Q: The target is a DUF5675 domain-containing protein from Acetobacteraceae.

Target sequence: MADSVITYTRGNQYIRHIPYDKEGVAKPAAHGLVGTLTIGGYEFQTMERMDGYVHMNGDEDYTPSMMYWHSKYKSFVLNPWLGKDAEATKKKNILFHPASRPHHLEGCVGVGFFDAAGKLEDSKYCFDAIWNLMGGTAGDQTSKLTFLLRVVGQMKAKSACTPFSP

Starting binder sequence: MNRFARYVPKEFESEEEFENFVKVVKEVYEKVKGLSKKEITEESVSRKHFLYLLMGGSAKDFEKYARRKLKKGLFFNGDEFDD

In silico complex, binder last:
């Protein structure tokens, strides 16, 4: 089994989005740190929920991390917590999963490509692509693939970032 | 301004032919999904091509793949996330 390396690099820009409920009332603004995800020389964009959630340690390798089908998200996801320390750190719920706006993420990371309006697009397709790049079989909802996740950079406070300009 | 321009399918003989294909994608999408939930541009179609290649697709078959997905209303699945 060949071990793939996926590198997640945190940037210094953020996305801000104000969601609205069904009654048209604004909810608190949600913020996502913009970054990149690379595998096999291919680069994807990311959005990691800020706003006080627990985050992955930066400048750290997570191995073995696992990629698998997640029924809730109806997508493949990346799970950096698959080791002996997951129980001790309370970080086992941090996932990379599909999203288009920061409020879709509760301490998690979305992967996609931002459009001109700052919406993260093609998120589920990006996970399908990553699954294939890791050697996964299309539509295989039972297998799990291991990889090394390299996280570069620490999570930053919004005040240390500038607004994202797509 | 197309960030994915280097991935434009080679089966199109000109930029004009590709632009016409993008117009067809837009027309079919609007027919299947109703009016405009998403702006469809050369960039967004090229991005689909890039991801199709990464998912193991053959470059020569992209137009056929795209037309099939459009008929099923599946070409823009990533747009199914709600608030």

A: Every structure and binding outcome here comes from computational prediction, and none is measured in an experiment.

Q: What do L51A and D83Q do to the binder?

A: Predicted affinity falls sharply, and no reliable complex emerges. Leu51, in the binder's third helix, rests against target Asp122, Tyr125 and Cys126, while Asp83 only grazes the target. Alanine probably leaves that space underfilled, though the two mutations cannot be separated. The starting binder remains the parent sequence.

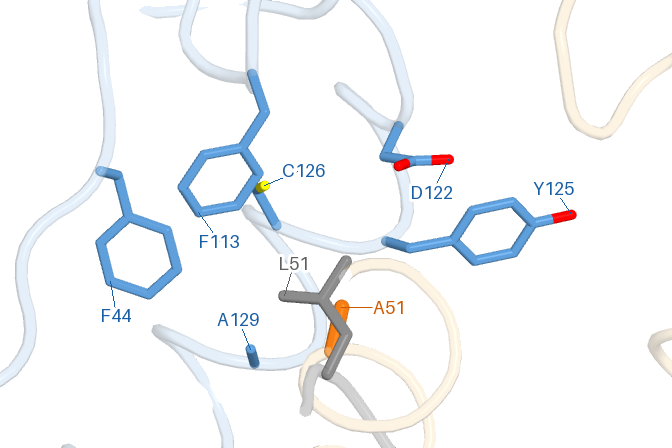
L51A near target Asp122, Tyr125 and Cys126, with the old side chain in gray, the new one in orange and target residues in blue. Here and below, any dashes link polar atoms that lie close in one sampled model; the text follows the consensus of the predictions, so the two can differ.

Q: What about L54F with F81I?

A: Predicted binding is greatly reduced, with no dependable placement of the binder. Its Leu54, also in the third helix, sits among target Tyr42, Phe44, Ala129 and Leu133. Its loop residue Phe81 lies against target Pro98, Ala99 and His104. Both replacements stay nonpolar, which suggests that shape matters at one or both sites.

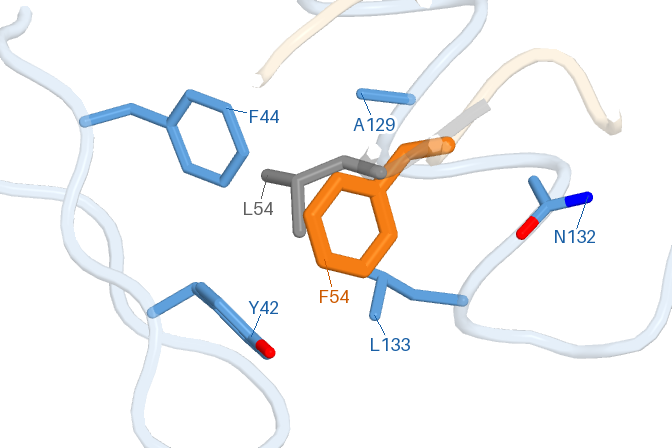
L54F among target Tyr42, Phe44, Ala129, Asn132 and Leu133.

Q: How does a design with L54H and N77V fare?

A: It is computed to be strongly unfavorable, and the binding geometry is uncertain. Histidine brings a polar ring to the hydrophobic site that binder Leu54 fills, a likely mismatch. Replacing binder Asn77, which leans on target Tyr125, may also contribute.

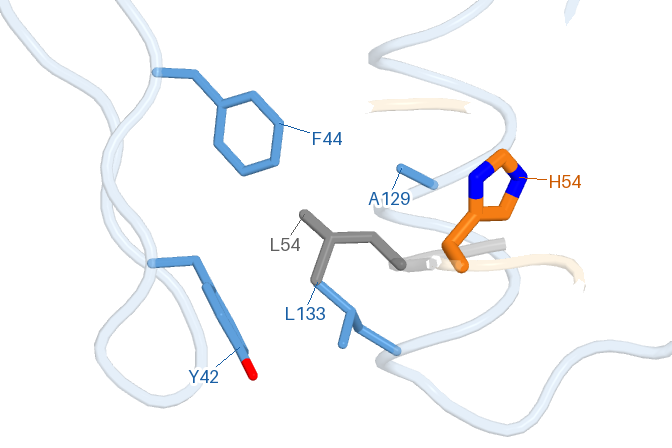
L54H overlaid on the parent complex, beside target Tyr42, Phe44, Ala129 and Leu133.

Q: And E11M, L74K and G78D together?

A: Predicted affinity rises, and this design becomes the parent sequence. Binder position 11 makes no lasting target contact before or after. Position 74 trades a backbone hydrogen bond to target Tyr125 for a light touch, and position 78 loses its faint contact there. Binder Glu80 gains a salt bridge to target Lys124, so the benefit may be indirect.

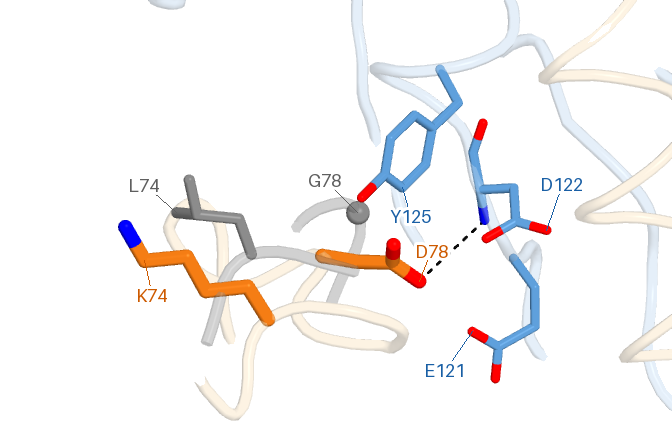
G78D and L74K with target Glu121, Asp122 and Tyr125.

Q: What follows from E39Y, Y65I and F81T?

A: These mutations are expected to hurt. Binder Glu39 hydrogen-bonds to the backbone of target Ala116, Tyr65 brushes target Tyr125, and Phe81 covers target Pro98, Ala99, Ser100 and His104. None of the replacements keeps those contacts, and salt bridges to target Glu121 and Lys124 also disappear. Threonine may be too small to replace the ring.

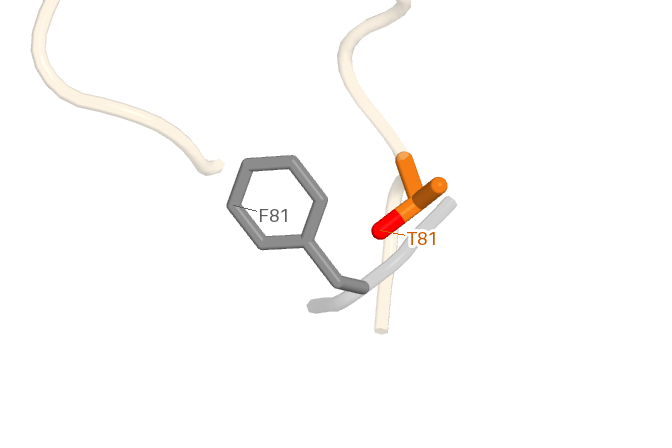
F81T, with the old binder overlaid on the new pose and no target residue near enough to draw.

Q: Suppose the binder takes L54W, D78G and E80D.

A: That is predicted to impair binding severely, leaving no trustworthy complex. Tryptophan probably crowds the site that binder Leu54 fits, and the shorter Asp80 may struggle to reach target Lys124. The binder's Asp78 has no lasting target contact to lose.

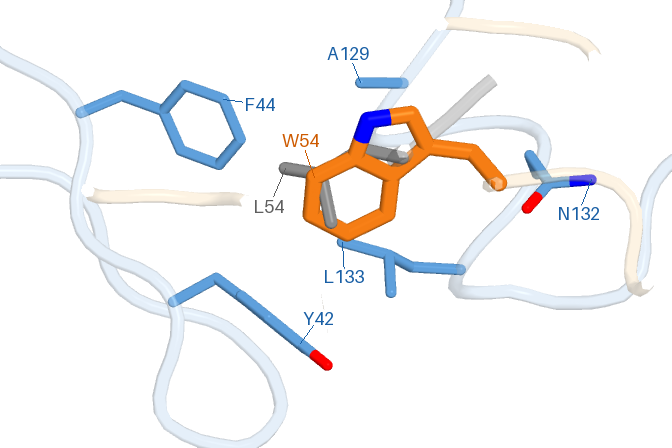
L54W beside target Tyr42, Phe44, Ala129, Asn132 and Leu133.

Q: What happens with M55Q and F81Q?

A: Predicted affinity falls steeply. Binder Met55, in the third helix, touches target Tyr125, Asp128 and Ala129, and glutamine there loses Tyr125. Binder Gln81 makes only a backbone hydrogen bond to target Ser100, and the salt bridge to target Lys124 goes. Polar amides seem poor substitutes for this nonpolar packing.

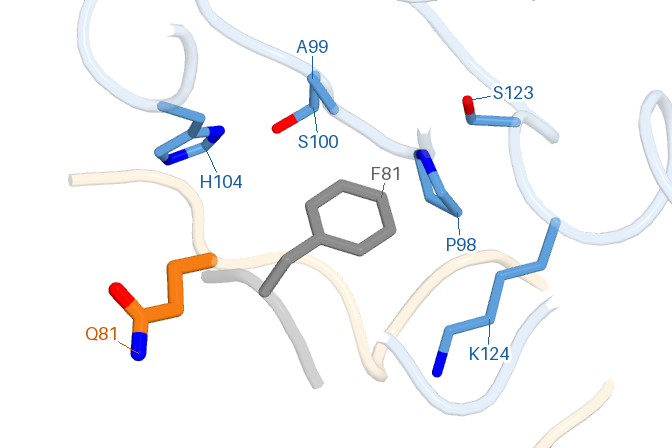
F81Q with target Pro98, Ala99, Ser100, His104 and Lys124.

Q: How about R47V and F81Y?

A: The pair is computed to be highly unfavorable. Binder Arg47, in the third helix, lies along target Phe113 and Glu121 and forms a salt bridge with Asp122. The short, uncharged valine keeps only Phe113. Binder Tyr81 contacts target Pro98 and Lys124 but loses Ala99, Ser100 and His104, so even an added hydroxyl may disturb the fit.

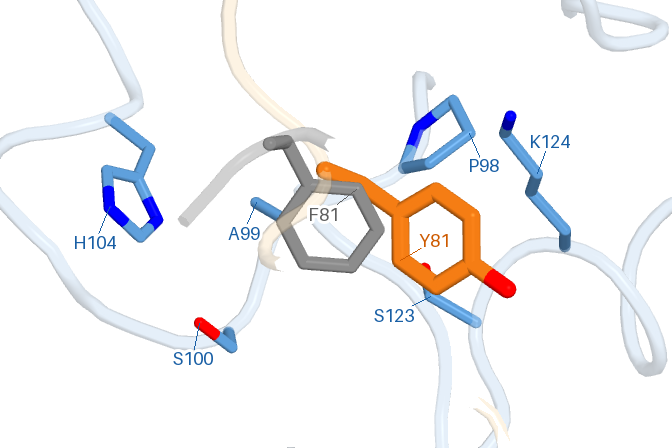
F81Y with target Pro98, Ala99, Ser100, His104 and Lys124.

Q: What is predicted for R47H, F75L and N77T?

A: Predicted binding is much reduced, and the binder settles differently. Like valine, its His47 keeps target Phe113 but loses Glu121 and Asp122, suggesting a need for arginine's reach and charge. Binder positions 75 and 77 lose their faint contacts with target Tyr125, and the first helix gives up contacts with target Phe113 and Phe114.

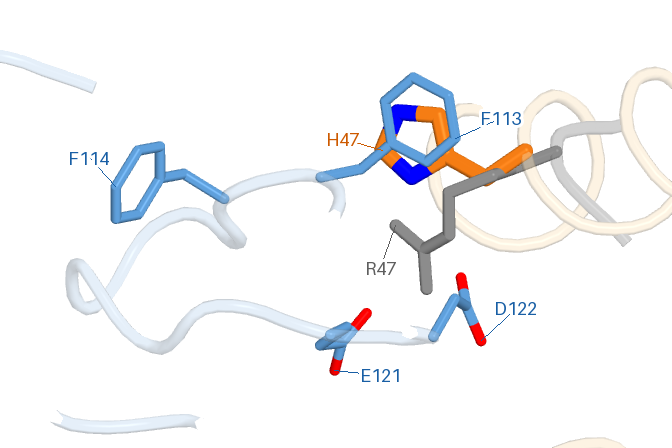
R47H beside target Phe113, Phe114, Glu121 and Asp122.

Q: Where do F50Q, L54K and D78H lead?

A: They are expected to hurt badly, and no convincing complex forms. Binder Phe50 lies against target Tyr42 and Phe113, close to the Leu54 site, while binder Asp78 makes no lasting contact. Putting an amide and a charge on this hydrophobic face probably costs both packing and favorable interactions with water.

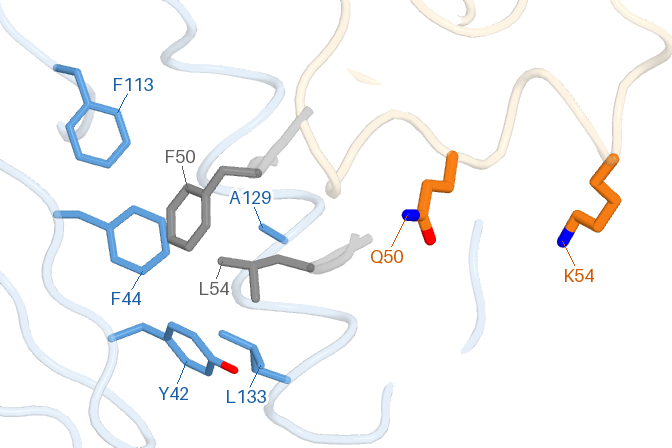
L54K and F50Q overlaid on the parent complex, near target Tyr42, Phe44, Phe113, Ala129 and Leu133.

Q: What do Y65R and F81W do?

A: Predicted affinity falls. Binder Arg65 loses tyrosine's light touch on target Tyr125. Binder Trp81 meets target Lys124 in place of the patch around Pro98 and His104, and binder Glu80 loses its salt bridge. Phenylalanine seems to fit this patch best, although every substitution for it comes with other mutations.

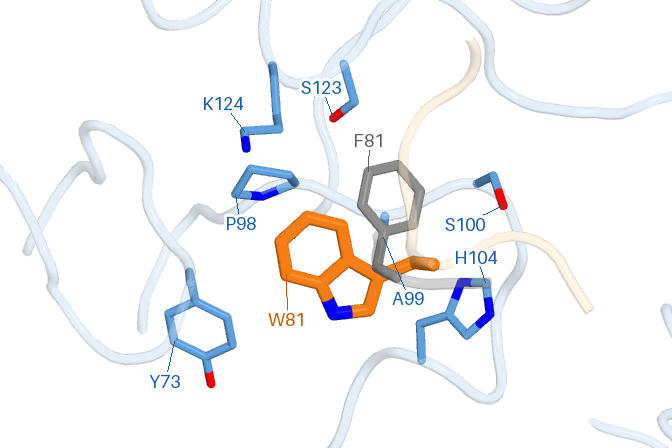
F81W with target Tyr73, Pro98, Ala99, Ser100, His104 and Lys124.

Q: And the combination of K48P, L51M and D82E?

A: Predicted binding is drastically reduced, with the binder's position left in doubt. Proline removes the salt bridge from binder Lys48 to target Asp122 and may distort the third helix. Binder Met51 may fit target Asp122 and Cys126 less well than leucine. The binder's Asp82 makes a backbone hydrogen bond with target His104, but the effect of glutamate there is unclear.

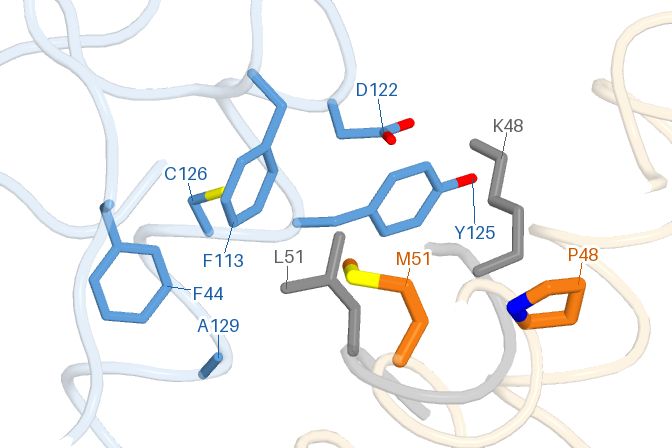
L51M and K48P near target Phe113, Asp122, Tyr125 and Cys126.

Q: What comes of K69L and K72S?

A: They are predicted to improve binding, giving a new parent sequence. Neither lysine, both in the binder's fourth helix, holds a target contact. Ser72 makes none either, but Leu69 now lies against target Tyr125, a plausible hydrophobic gain.

The binder also repositions, bringing its Tyr7 onto target Glu43 and Phe113 and its Met11 onto target Tyr42. In exchange, binder Lys38 loses its salt bridge to target Glu121, and binder Met55 leaves Tyr125.

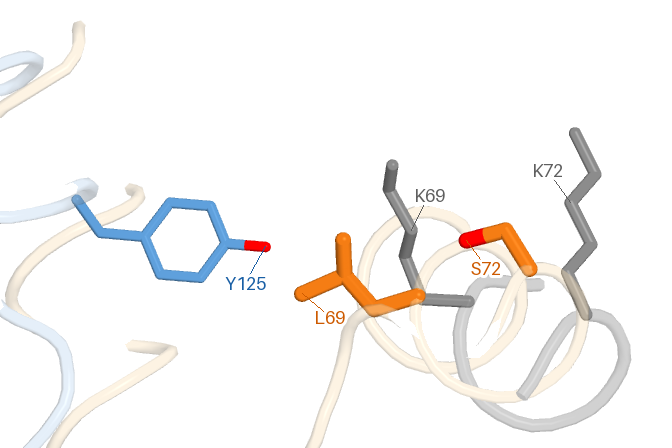
K69L and K72S with target Tyr125.

Q: How do E13K and G34N fare?

A: Predicted binding is improved, and both are carried into the parent sequence. These binder loop positions have no lasting target contact before or after, so the cause is unclear. Elsewhere, binder Lys10 gains a salt bridge to target Glu43 and binder Met55 returns to target Tyr125, while binder Phe50 leaves target Tyr42.

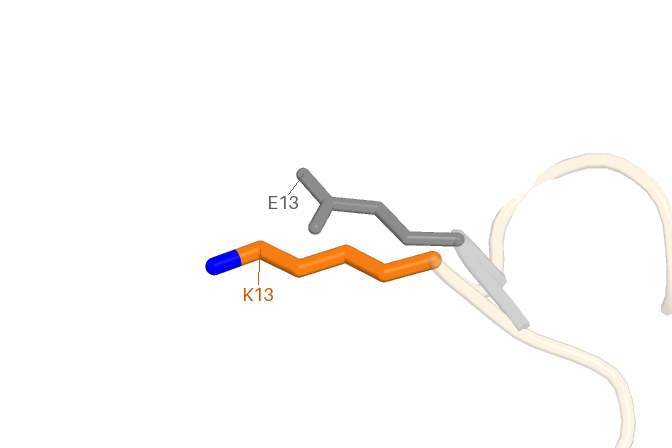
E13K, with no target residue near enough to draw.

Q: What about N20E with A66L?

A: Predicted binding is essentially unchanged, so the parent sequence stays. These positions, in the binder's second and fourth helices, do not engage the target with either the old or the new side chains.

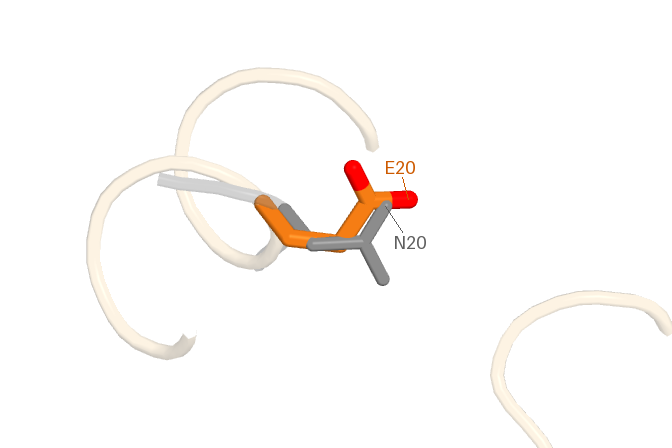
N20E, with no target residue within drawing range.

Q: What is the effect of F4L and N77D?

A: The design is computed to be unfavorable. Binder Phe4, in the first helix, rests on target Phe113, and leucine loses that aromatic contact. Binder Asn77 skims target Lys119, while Asp77 also skims Asp122 and Ser123, possibly bringing like charges together. Binder Tyr7 loses its hydrogen bond to target Glu43, and binder Met55 slips off target Tyr125.

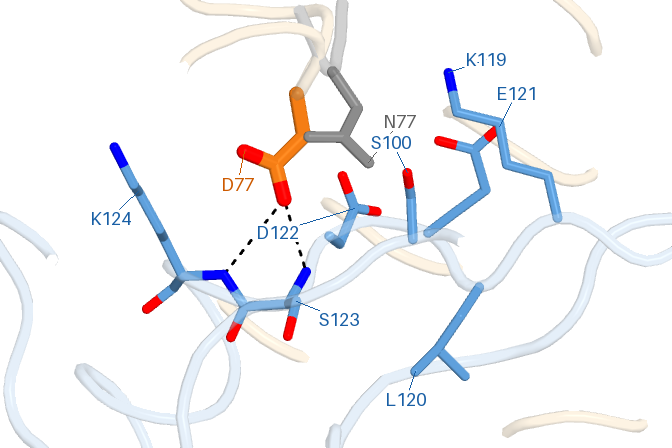
N77D near target Lys119, Glu121, Asp122, Ser123 and Lys124.

Q: Which design is best overall?

A: The one carrying E11M, E13K, G34N, K69L, K72S, L74K and G78D. Its predicted binding is far better than that of the starting binder, and its interface is modelled with confidence.

Final binder sequence: MNRFARYVPKMFKSEEEFENFVKVVKEVYEKVKNLSKKEITEESVSRKHFLYLLMGGSAKDFEKYARRLLKSGKFFNDDEFDD

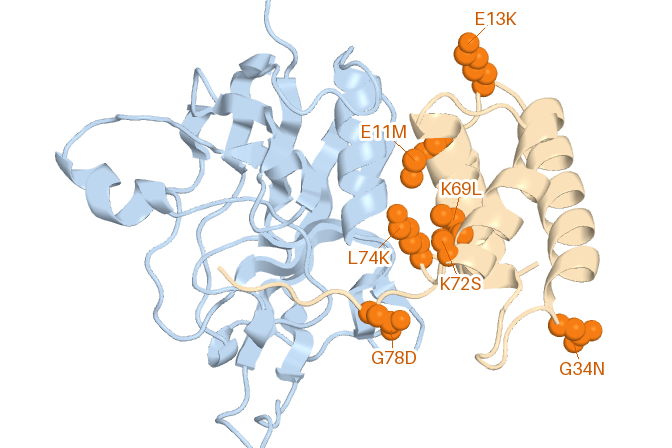
The final complex, with the target in pale blue, the binder in pale orange and side chains that differ from the start as orange spheres.

Q: What does this target want from a binder?

A: The predictions favor a nonpolar face on the binder's third helix: Phe50 against target Phe113, Leu51 against Phe113, Tyr125 and Cys126, Leu54 among Tyr42, Phe44, Ala129 and Leu133, and Met55 over Tyr125 and Ala129. Beside it, they favor long, positive side chains, binder Arg47 and Lys48, paired with target Asp122.

Around that core, the best design places aromatic Phe4 and Tyr7 on target Phe113, positive Lys10 at target Glu43, and nonpolar Met11 and Leu69 on target Tyr42 and Tyr125, respectively. Binder Phe81 covers the target's Pro98 and His104 patch.

Because the mutations come in groups, individual effects remain inferences. The predictions argue against aromatic or charged replacements for binder Leu54, shorter side chains at Arg47, and swapping Phe81 for smaller, larger or more polar residues. They also favor keeping proline out of the third helix and polar groups off its hydrophobic face.